# Engineering an antibody Fv against a DUF4224 protein

The target was a DUF4224 domain-containing protein from Burkholderiales.

Target sequence: MADLILSSLEIEALTGYKQPAMQLTALKAQGFHRARRNAAGQVVLERAHYDAVCTGREQTAPPPALRPVKPPRLRTVT

Starting Fv, numbered sequentially along each chain: VH: QVQLQQSDAELVKPGASVKISCKASGYSIRGSSMHWAKQKPEQGLEWIGYIWAGIGVIKYNEKFKGKATLTADKSSSTAYMQLNSLTSEDSAVYFCKRESAMHWGQGTTLTVSS VL: DIQMTQSPASLSVSVGETVTITCRASENINNELAWYQQKQGKSPQLLVYAASKLADGVPSRFSGSGSGTQYSLKINSLQSEDFGSYYCQHSDSLPITFGGGTRLEIK

This is the structural model for those sequences.
Amino acid sequence: MADLILSSLEIEALTGYKQPAMQLTALKAQGFHRARRNAAGQVVLERAHYDAVCTGREQTAPPPALRPVKPPRLRTVT
Amino acid sequence: QVQLQQSDAELVKPGASVKISCKASGYSIRGSSMHWAKQKPEQGLEWIGYIWAGIGVIKYNEKFKGKATLTADKSSSTAYMQLNSLTSEDSAVYFCKRESAMHWGQGTTLTVSS
Amino acid sequence: DIQMTQSPASLSVSVGETVTITCRASENINNELAWYQQKQGKSPQLLVYAASKLADGVPSRFSGSGSGTQYSLKINSLQSEDFGSYYCQHSDSLPITFGGGTRLEIK
């Protein structure tokens, strides 16, 4: 469970903001469309979603001849 | 499986530098921050800093600025920590760890001996 | 910097007893608190994160509680494998800091 969600420090590093409203706006602008606030008002970003968005960006960079289409998911909750 | 494999123990002279490696497997270091910590015998843990290679962010504990330099090689999924101008106070076990994860490296023992 | 004051520094107890280890933060850390167990010569292992959430594979005899500046780790019905050192860590802000540790020894 500790690995399923980005930490508050990771969200701060990724967005440059500590305030949840600013964090959420920045994450949505970066393409993290599943980012949301929980009942406590904290920003939630699932690591699987983060990984998927970031993998998509890397695969759309100017191409070499052959690329993987999508890496497998790193881990699912058991 | 996520694993963090650190380089072997080092025995070095005062004034030298050392570079400790931390190879991540089971995930890419682009995907989260990699933290470093110091533990001296009979003492607690101290946070040194982190590097998040995927977004180009490096943060240091002020106490370790000038002592530690954090780098990473995204292609090999390996983080590095260089320690400069070594003294006996730098003798410790050094750990890498993934931030939101259960995973710590096994530790690298550094002994600085005259 | 947020200081983490951990107590007791050491504790001598018998198998089957219940123990409580505490950490006080010098300011509110908003439940951004982890507990680690460390065996002699090994790396720390996560027991609890977010103050009260049990890490995967950690026995249910461990529990974390607290909020604000006061946090606790409780170990019910101690087992022989629970002896070692315990540390709290906040991650509310930088720098990350650790408590001074608690050495849990067999009486």
């Amino acid at each position: 469970m500790a690995d399923l969600i980005l930490s508050s420090l990771e969200i701060e590093a990724l967005t440059g903001y500590k305030q949840p409203a600013m964090q959420l706006t920045a994450l949505k602008a970066q393409g993290f469309h599943r980012a949301r606030r929980n009942a406590a008002g904290q920003v939630v970003l699932e690591r699987a979603h983060y990984d998927a968005v970031c993998t998509g960006r890397e695969q759309t960079a100017p191409p070499p001849a052959l690329r993987p289409v999508k890496p497998p998911r790193l881990r699912t909750v058991t | 499986q996520v694993q963090l494999q650190q380089s072997d123990a080092e025995l070095v002279k005062p004034g030298a530098s050392v570079k400790i490696s931390c190879k991540a497997s089971g995930y890419s270091i682009r995907g989260s921050s990699m933290h470093w910590a110091k533990q001296k015998p009979e003492q607690g843990l101290e946070w040194i800093g982190y590097i998040w290679a995927g977004i180009g962010v490096i943060k240091y504990n002020e106490k370790f600025k000038g002592k530690a330099t954090l780098t990473a090689d995204k292609s090999s999924s390996t983080a590095y920590m260089q320690l400069n101008s070594l003294t006996s106070e730098d003798s410790a076990v050094y750990f890498c760890k993934r931030e939101s994860a259960m995973h710590w490296g096994q530790g690298t023992t550094l002994t600085v001996s005259s | 910097d947020i200081q983490m004051t951990q107590s007791p520094a050491s504790l001598s107890v018998s198998v089957g007893e219940t123990v409580t280890i505490t950490c006080r933060a010098s300011e509110n850390i908003n439940n951004e608190l982890a507990w680690y167990q460390q065996k002699q010569g090994k790396s720390p292992q996560l027991l609890v994160y977010a103050a009260s959430k049990l890490a995967d594979g950690v026995p249910s005899r461990f529990s974390g509680s607290g909020s604000g500046t006061q946090y606790s780790l409780k170990i019910n019905s101690l087992q022989s494998e629970d002896f070692g050192s315990y540390y709290c860590q906040h991650s509310d802000s930088l720098p990350i800091t650790f408590g001074g540790g608690t050495r849990l020894e067999i009486k």

All structures and binding effects described here came from computation rather than experiment.

## 1. Heavy S32M + light I96W

As a variant of the starting baseline, heavy S32M + light I96W was a far weaker predicted binder. Heavy Ser32 in CDR-H1 had grazed target Glu10 and Arg47, while light Ile96 in CDR-L3 had rested against target Leu9. The variant could not be placed reliably, perhaps because one or both larger side chains lacked room.

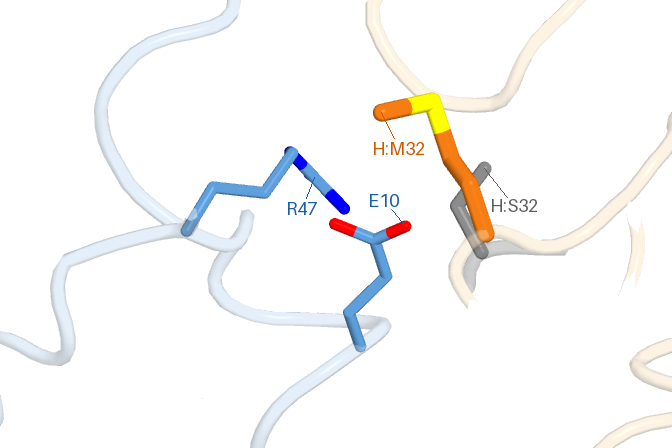
Heavy S32M is overlaid on the earlier pose near target Glu10 and Arg47, with the old side chain gray, the new orange and target residues blue. The close-ups each come from a single predicted structure, whose polar contacts are dashed; the text follows the consensus of the predictions, so the two can differ.

## 2. Heavy G31R + heavy E99D

Carrying heavy G31R + E99D, the Fv formed a stronger modelled interaction and became the baseline. In CDR-H1, Arg31 kept the backbone hydrogen bond to target Arg47 and added a salt bridge to target Asp51. In CDR-H3, the shorter Asp99 gave up packing on target Leu9 but retained the hydrogen bond to Ser7 and gained a salt bridge to Arg47, despite remaining near the like-charged Glu10. Either new charge pair could have explained the gain.

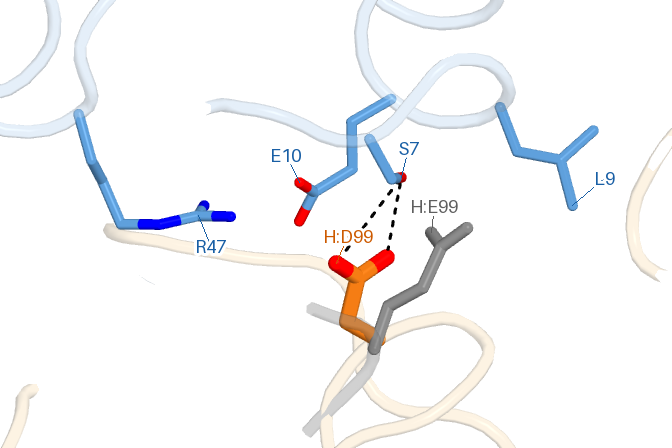
Heavy E99D is shown with target Ser7, Leu9, Glu10 and Arg47.

## 3. Heavy R30Y + heavy G54R

The replacements heavy R30Y + G54R brought a predicted improvement, and both were carried forward. Tyr30 in CDR-H1 kept a backbone hydrogen bond to target Tyr50 but lost the salt bridge to Glu58. In CDR-H2, where Gly54 had scarcely reached the target, Arg54 formed salt bridges to target Asp51 and Glu58, hydrogen-bonded to Tyr50 and Thr55, and lay against Tyr50 and Cys54. A long, positive side chain appeared to suit this acidic patch.

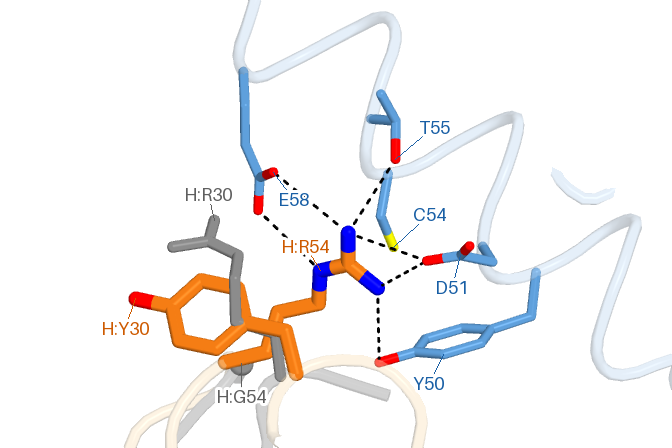
Heavy R30Y + G54R is shown with target Tyr50, Asp51, Cys54, Thr55 and Glu58.

## 4. Heavy S100P + heavy A101M

Heavy S100P + A101M seemed to diminish predicted affinity greatly, so the baseline stood. Ser100 in CDR-H3 had touched target Ala2 and shared a backbone hydrogen bond with Asp3, while heavy Ala101 had no steady contact. Both new residues packed against target Asp3, but that bond disappeared, possibly because proline lacks an amide hydrogen and restricts the loop.

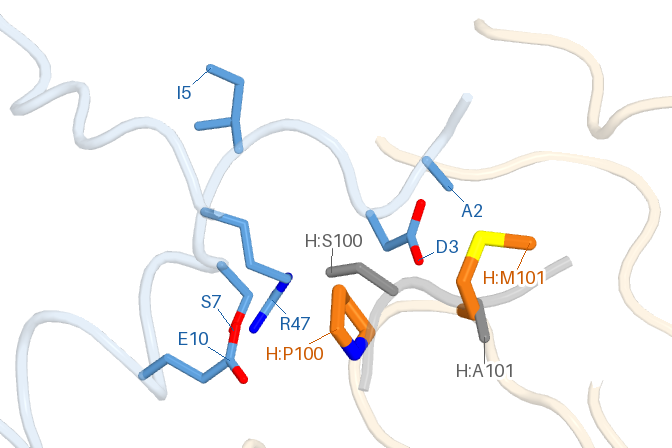
Heavy S100P + A101M is shown with target Ala2, Asp3 and Ile5.

## 5. Heavy D99N + light S91N

For heavy D99N + light S91N, the prediction was greatly weakened binding, and neither was kept. Heavy Asp99 had hydrogen-bonded to target Ser7, whereas light Ser91 in CDR-L3 had only brushed target Ser8 and Leu9. No dependable pose emerged. Asparagine preserves the size of aspartate, so the lost charge was a plausible cause, although the light replacement could have contributed.

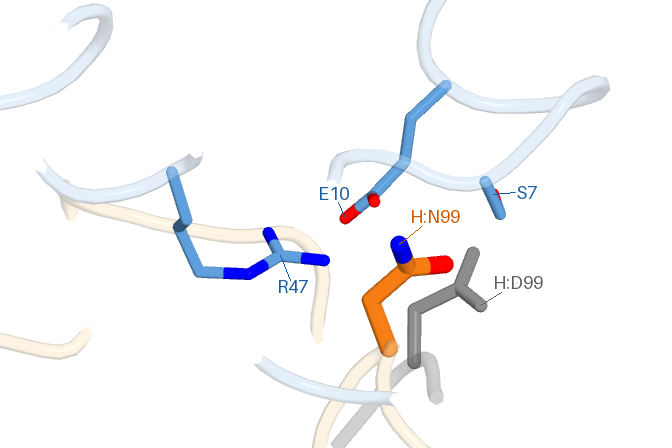
Heavy D99N is overlaid on the earlier pose beside target Ser7, Glu10 and Arg47.

## 6. Heavy R31Q + heavy D99N

Heavy R31Q + D99N was expected to weaken the complex severely and was discarded. Glutamine removed the charge that had paired heavy Arg31 with target Asp51, and heavy position 99 was again neutral. The binding geometry was uncertain, but the recurrence cast further suspicion on D99N without isolating it.

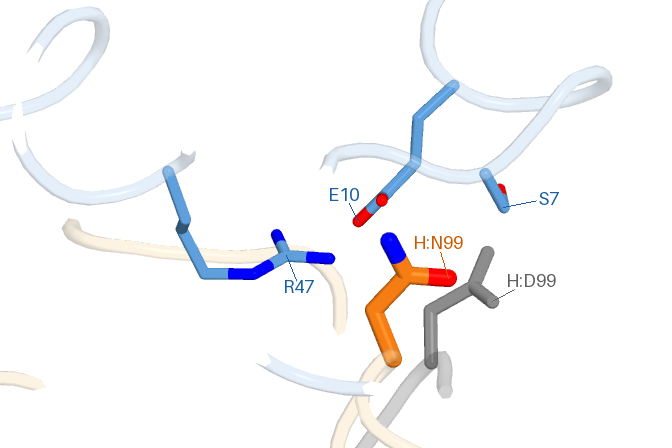
Heavy D99N from this variant is laid onto the earlier pose with target Ser7, Glu10 and Arg47.

## 7. Heavy D99Y + light D92F

The variant heavy D99Y + light D92F was a much weaker computed binder and was set aside. Heavy Tyr99 hydrogen-bonded to target Asp3 and Arg47 instead of Ser7, and light Phe92 in CDR-L3 lost the backbone hydrogen bond to target Lys18. The Fv shifted, breaking CDR-H1 backbone bonds to target Glu10, Arg47 and Tyr50. Accommodating the aromatic rings apparently cost more than the new contacts repaid.

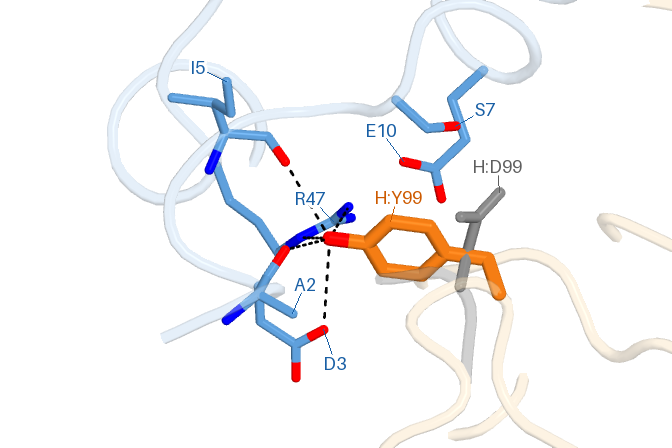
Heavy D99Y is shown with target Asp3, Ser7, Glu10 and Arg47.

## 8. Light D56E + light S93V

With light D56E + S93V, the modelled interaction roughly matched that of the baseline, which was retained. Glu56 in CDR-L2 lay against target Met1 as aspartate had. Val93 in CDR-L3, like serine, only skimmed target Leu9, and also brushed Lys18.

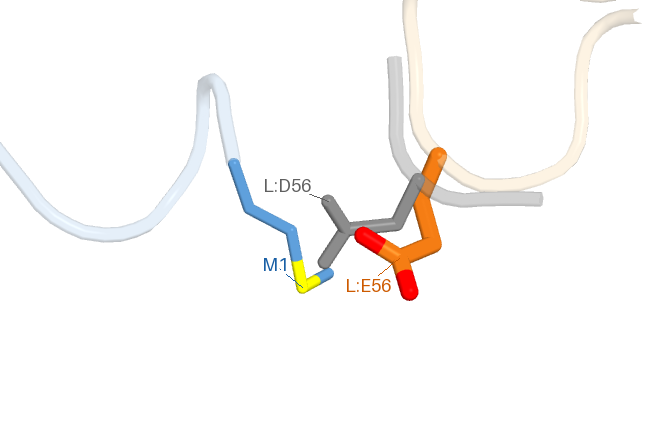
Light D56E is shown beside target Met1.

## 9. Heavy W52L + light Y49N

The change heavy W52L + light Y49N produced a steep decline in predicted binding and was dropped. Heavy Trp52 in CDR-H2 had packed against target Leu6, Glu10, Ala13, Leu14 and Tyr50, and hydrogen-bonded to Tyr50; leucine hardly reached this surface. In the light framework, Asn49 lost the packing of tyrosine on target Ala2. The smaller side chains probably left too much nonpolar surface uncovered.

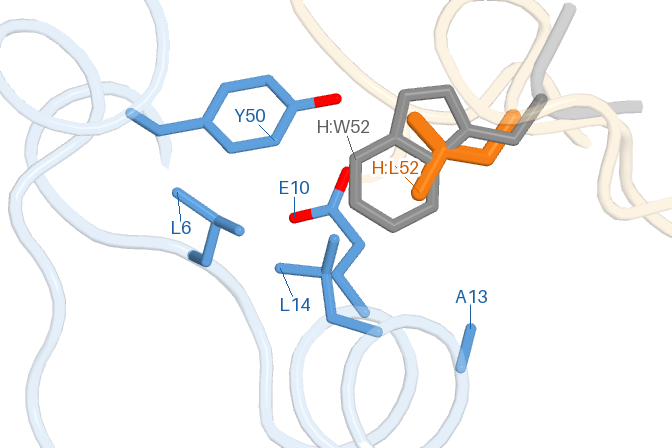
Heavy W52L is shown with target Leu6, Glu10, Ala13, Leu14 and Tyr50.

## 10. Heavy R31G + light D92S

Heavy R31G + light D92S appeared to reduce computed affinity sharply and was not adopted. Heavy Gly31 kept the backbone bond to target Arg47 but lost the salt bridge to Asp51, while light Ser92 lost the backbone bond to target Lys18. Heavy-chain hydrogen bonds to target Tyr50 and Thr55 also vanished, suggesting that these contacts supported one another.

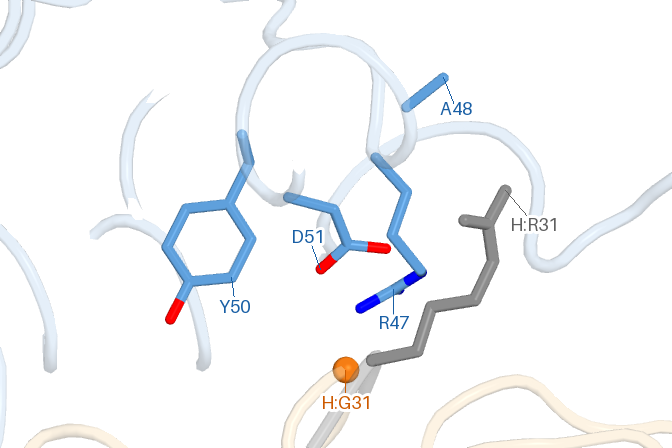
Heavy R31G is shown with target Arg47, Ala48, Tyr50 and Asp51.

## 11. Light N30L + light D56N

For light N30L + D56N, predicted binding was essentially unchanged, and the baseline stayed. Position 30 in CDR-L1 made only glancing contact with target Gln42 before and after. Light Asn56 loosened the contact with target Met1, which therefore seemed to contribute little.

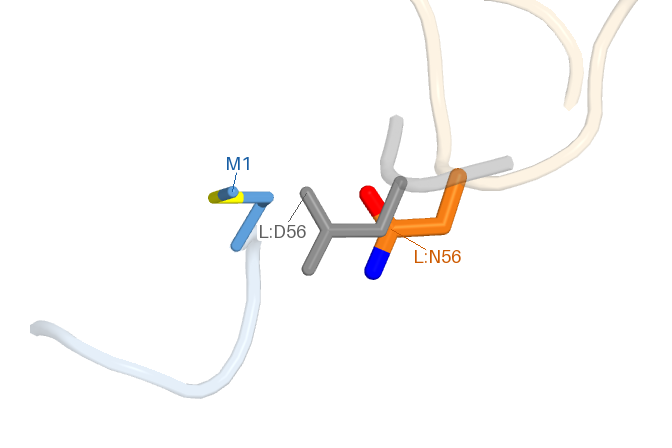
Light D56N is shown beside target Met1.

## 12. Heavy S100G + light S91N

Heavy S100G + light S91N was expected to weaken the complex greatly and was rejected. Heavy Gly100 preserved the backbone bond with target Asp3 but lost packing on Ala2, while light Asn91, like serine, barely met target Ser8 and Leu9. These modest changes did not explain so large a decline; added loop flexibility was one possibility.

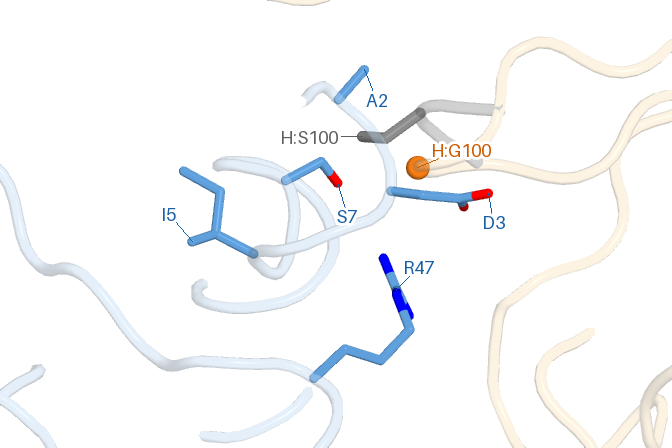
Heavy S100G is shown with target Ala2, Asp3 and Ile5.

## 13. Heavy M102G + light L94I

The variant heavy M102G + light L94I was a stronger predicted binder and became the baseline. Heavy position 102 in CDR-H3 had no steady target contact in either form, and light Ile94 in CDR-L3 packed against target Leu9 as leucine had. Elsewhere, heavy Val57 gained packing on target Ala13, and heavy Arg98 on target Asp3. The benefit may thus have come indirectly, through a resettling of the loops.

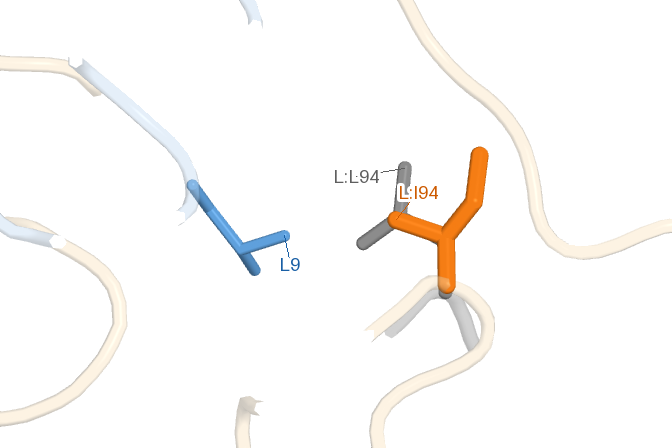
Light L94I is shown beside target Leu9.

## 14. Heavy S32P + heavy S33N

Carrying heavy S32P + S33N, the Fv formed a far weaker predicted interaction, leaving the baseline in place. In CDR-H1, Ser32 had hydrogen-bonded to target Arg47, and heavy Ser33 had held target Glu10 through both backbone and side chain. No reliable pose was found, consistent with a close fit that favored small hydroxyl side chains.

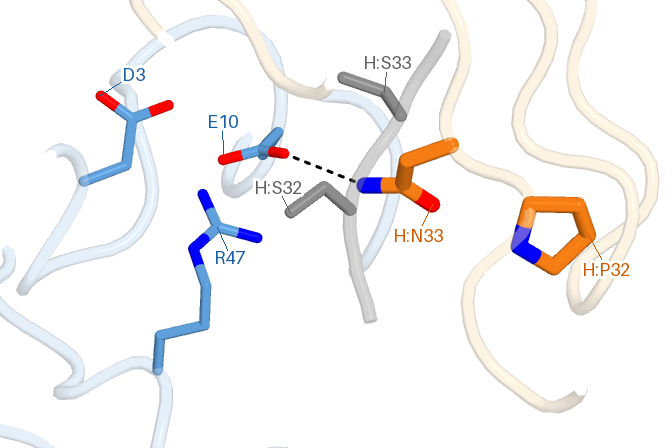
Heavy S32P + S33N is overlaid on the earlier pose near target Asp3, Glu10 and Arg47.

## 15. Heavy D99E + light S91Y

The replacements heavy D99E + light S91Y caused a large decline in modelled binding and were not kept. Heavy Glu99 lost the bonds to target Ser7 and Arg47 but stayed near the like-charged Glu10. Light Tyr91 packed against target Ser7, and the pose shifted. Because glutamate had bonded to that serine in the starting design, the bulky tyrosine may have shared responsibility.

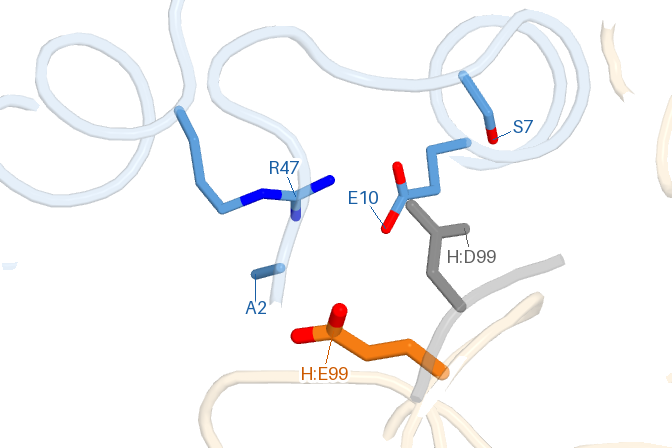
Heavy D99E is shown with target Ala2, Ser7, Glu10 and Arg47.

## 16. Heavy R54L + light S93R

Heavy R54L + light S93R seemed to diminish predicted affinity greatly, so the baseline held. Heavy Leu54 forfeited the salt bridges to target Asp51 and Glu58 and the hydrogen bond to Thr55, and only grazed Tyr50 and Cys54. Light position 93 remained in marginal contact with target Leu9, making the loss of heavy Arg54 the likelier cause.

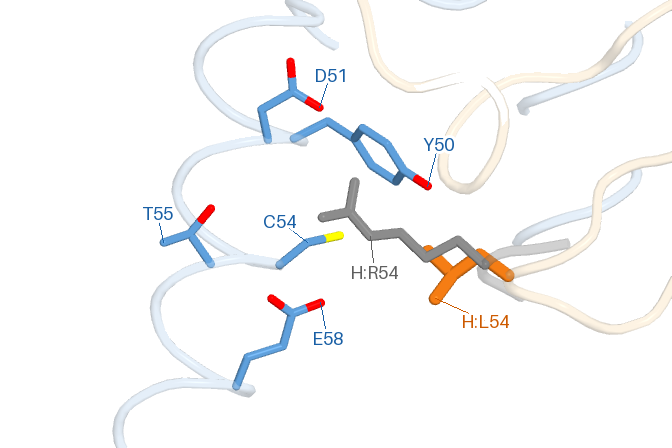
Heavy R54L is shown with target Tyr50, Asp51, Cys54, Thr55 and Glu58.

## The resulting design and its lessons

The best design combined heavy R30Y + G31R + G54R + E99D + M102G with light L94I, and was predicted to bind far better than the start.

Final sequence: VH: QVQLQQSDAELVKPGASVKISCKASGYSIYRSSMHWAKQKPEQGLEWIGYIWARIGVIKYNEKFKGKATLTADKSSSTAYMQLNSLTSEDSAVYFCKRDSAGHWGQGTTLTVSS VL: DIQMTQSPASLSVSVGETVTITCRASENINNELAWYQQKQGKSPQLLVYAASKLADGVPSRFSGSGSGTQYSLKINSLQSEDFGSYYCQHSDSIPITFGGGTRLEIK

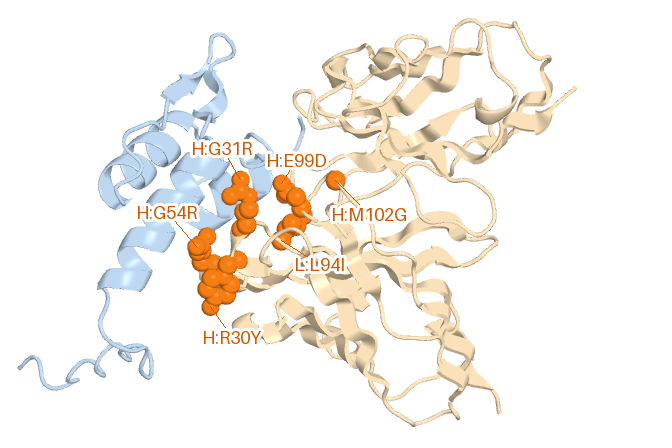
The whole final complex is shown with the target pale blue, the binder pale orange and side chains that differ from the start as orange spheres.

Because replacements came in pairs, individual preferences remained inferences. The predictions favored arginines at heavy 31 and 54 facing the target's Asp51 and Glu58 patch, and a large aromatic at heavy 52 against target Leu6, Ala13 and Tyr50. They also favored a short acid at heavy 99 by target Ser7 and Arg47, and serines at heavy 32, 33 and 100. On the light chain, the preferred arrangement placed branched hydrophobic residues at 94 and 96 on target Leu9, Tyr49 on the target's N-terminus, and Asp92 by target Lys18.

Light 30, 56 and 93 tolerated some substitution. The predictions argued against neutralizing the paired heavy-chain charges, shrinking the interface aromatics, putting proline at heavy 32 or 100 or glycine at heavy 100, and adding bulk at heavy 32 or 99 or light 91 or 96.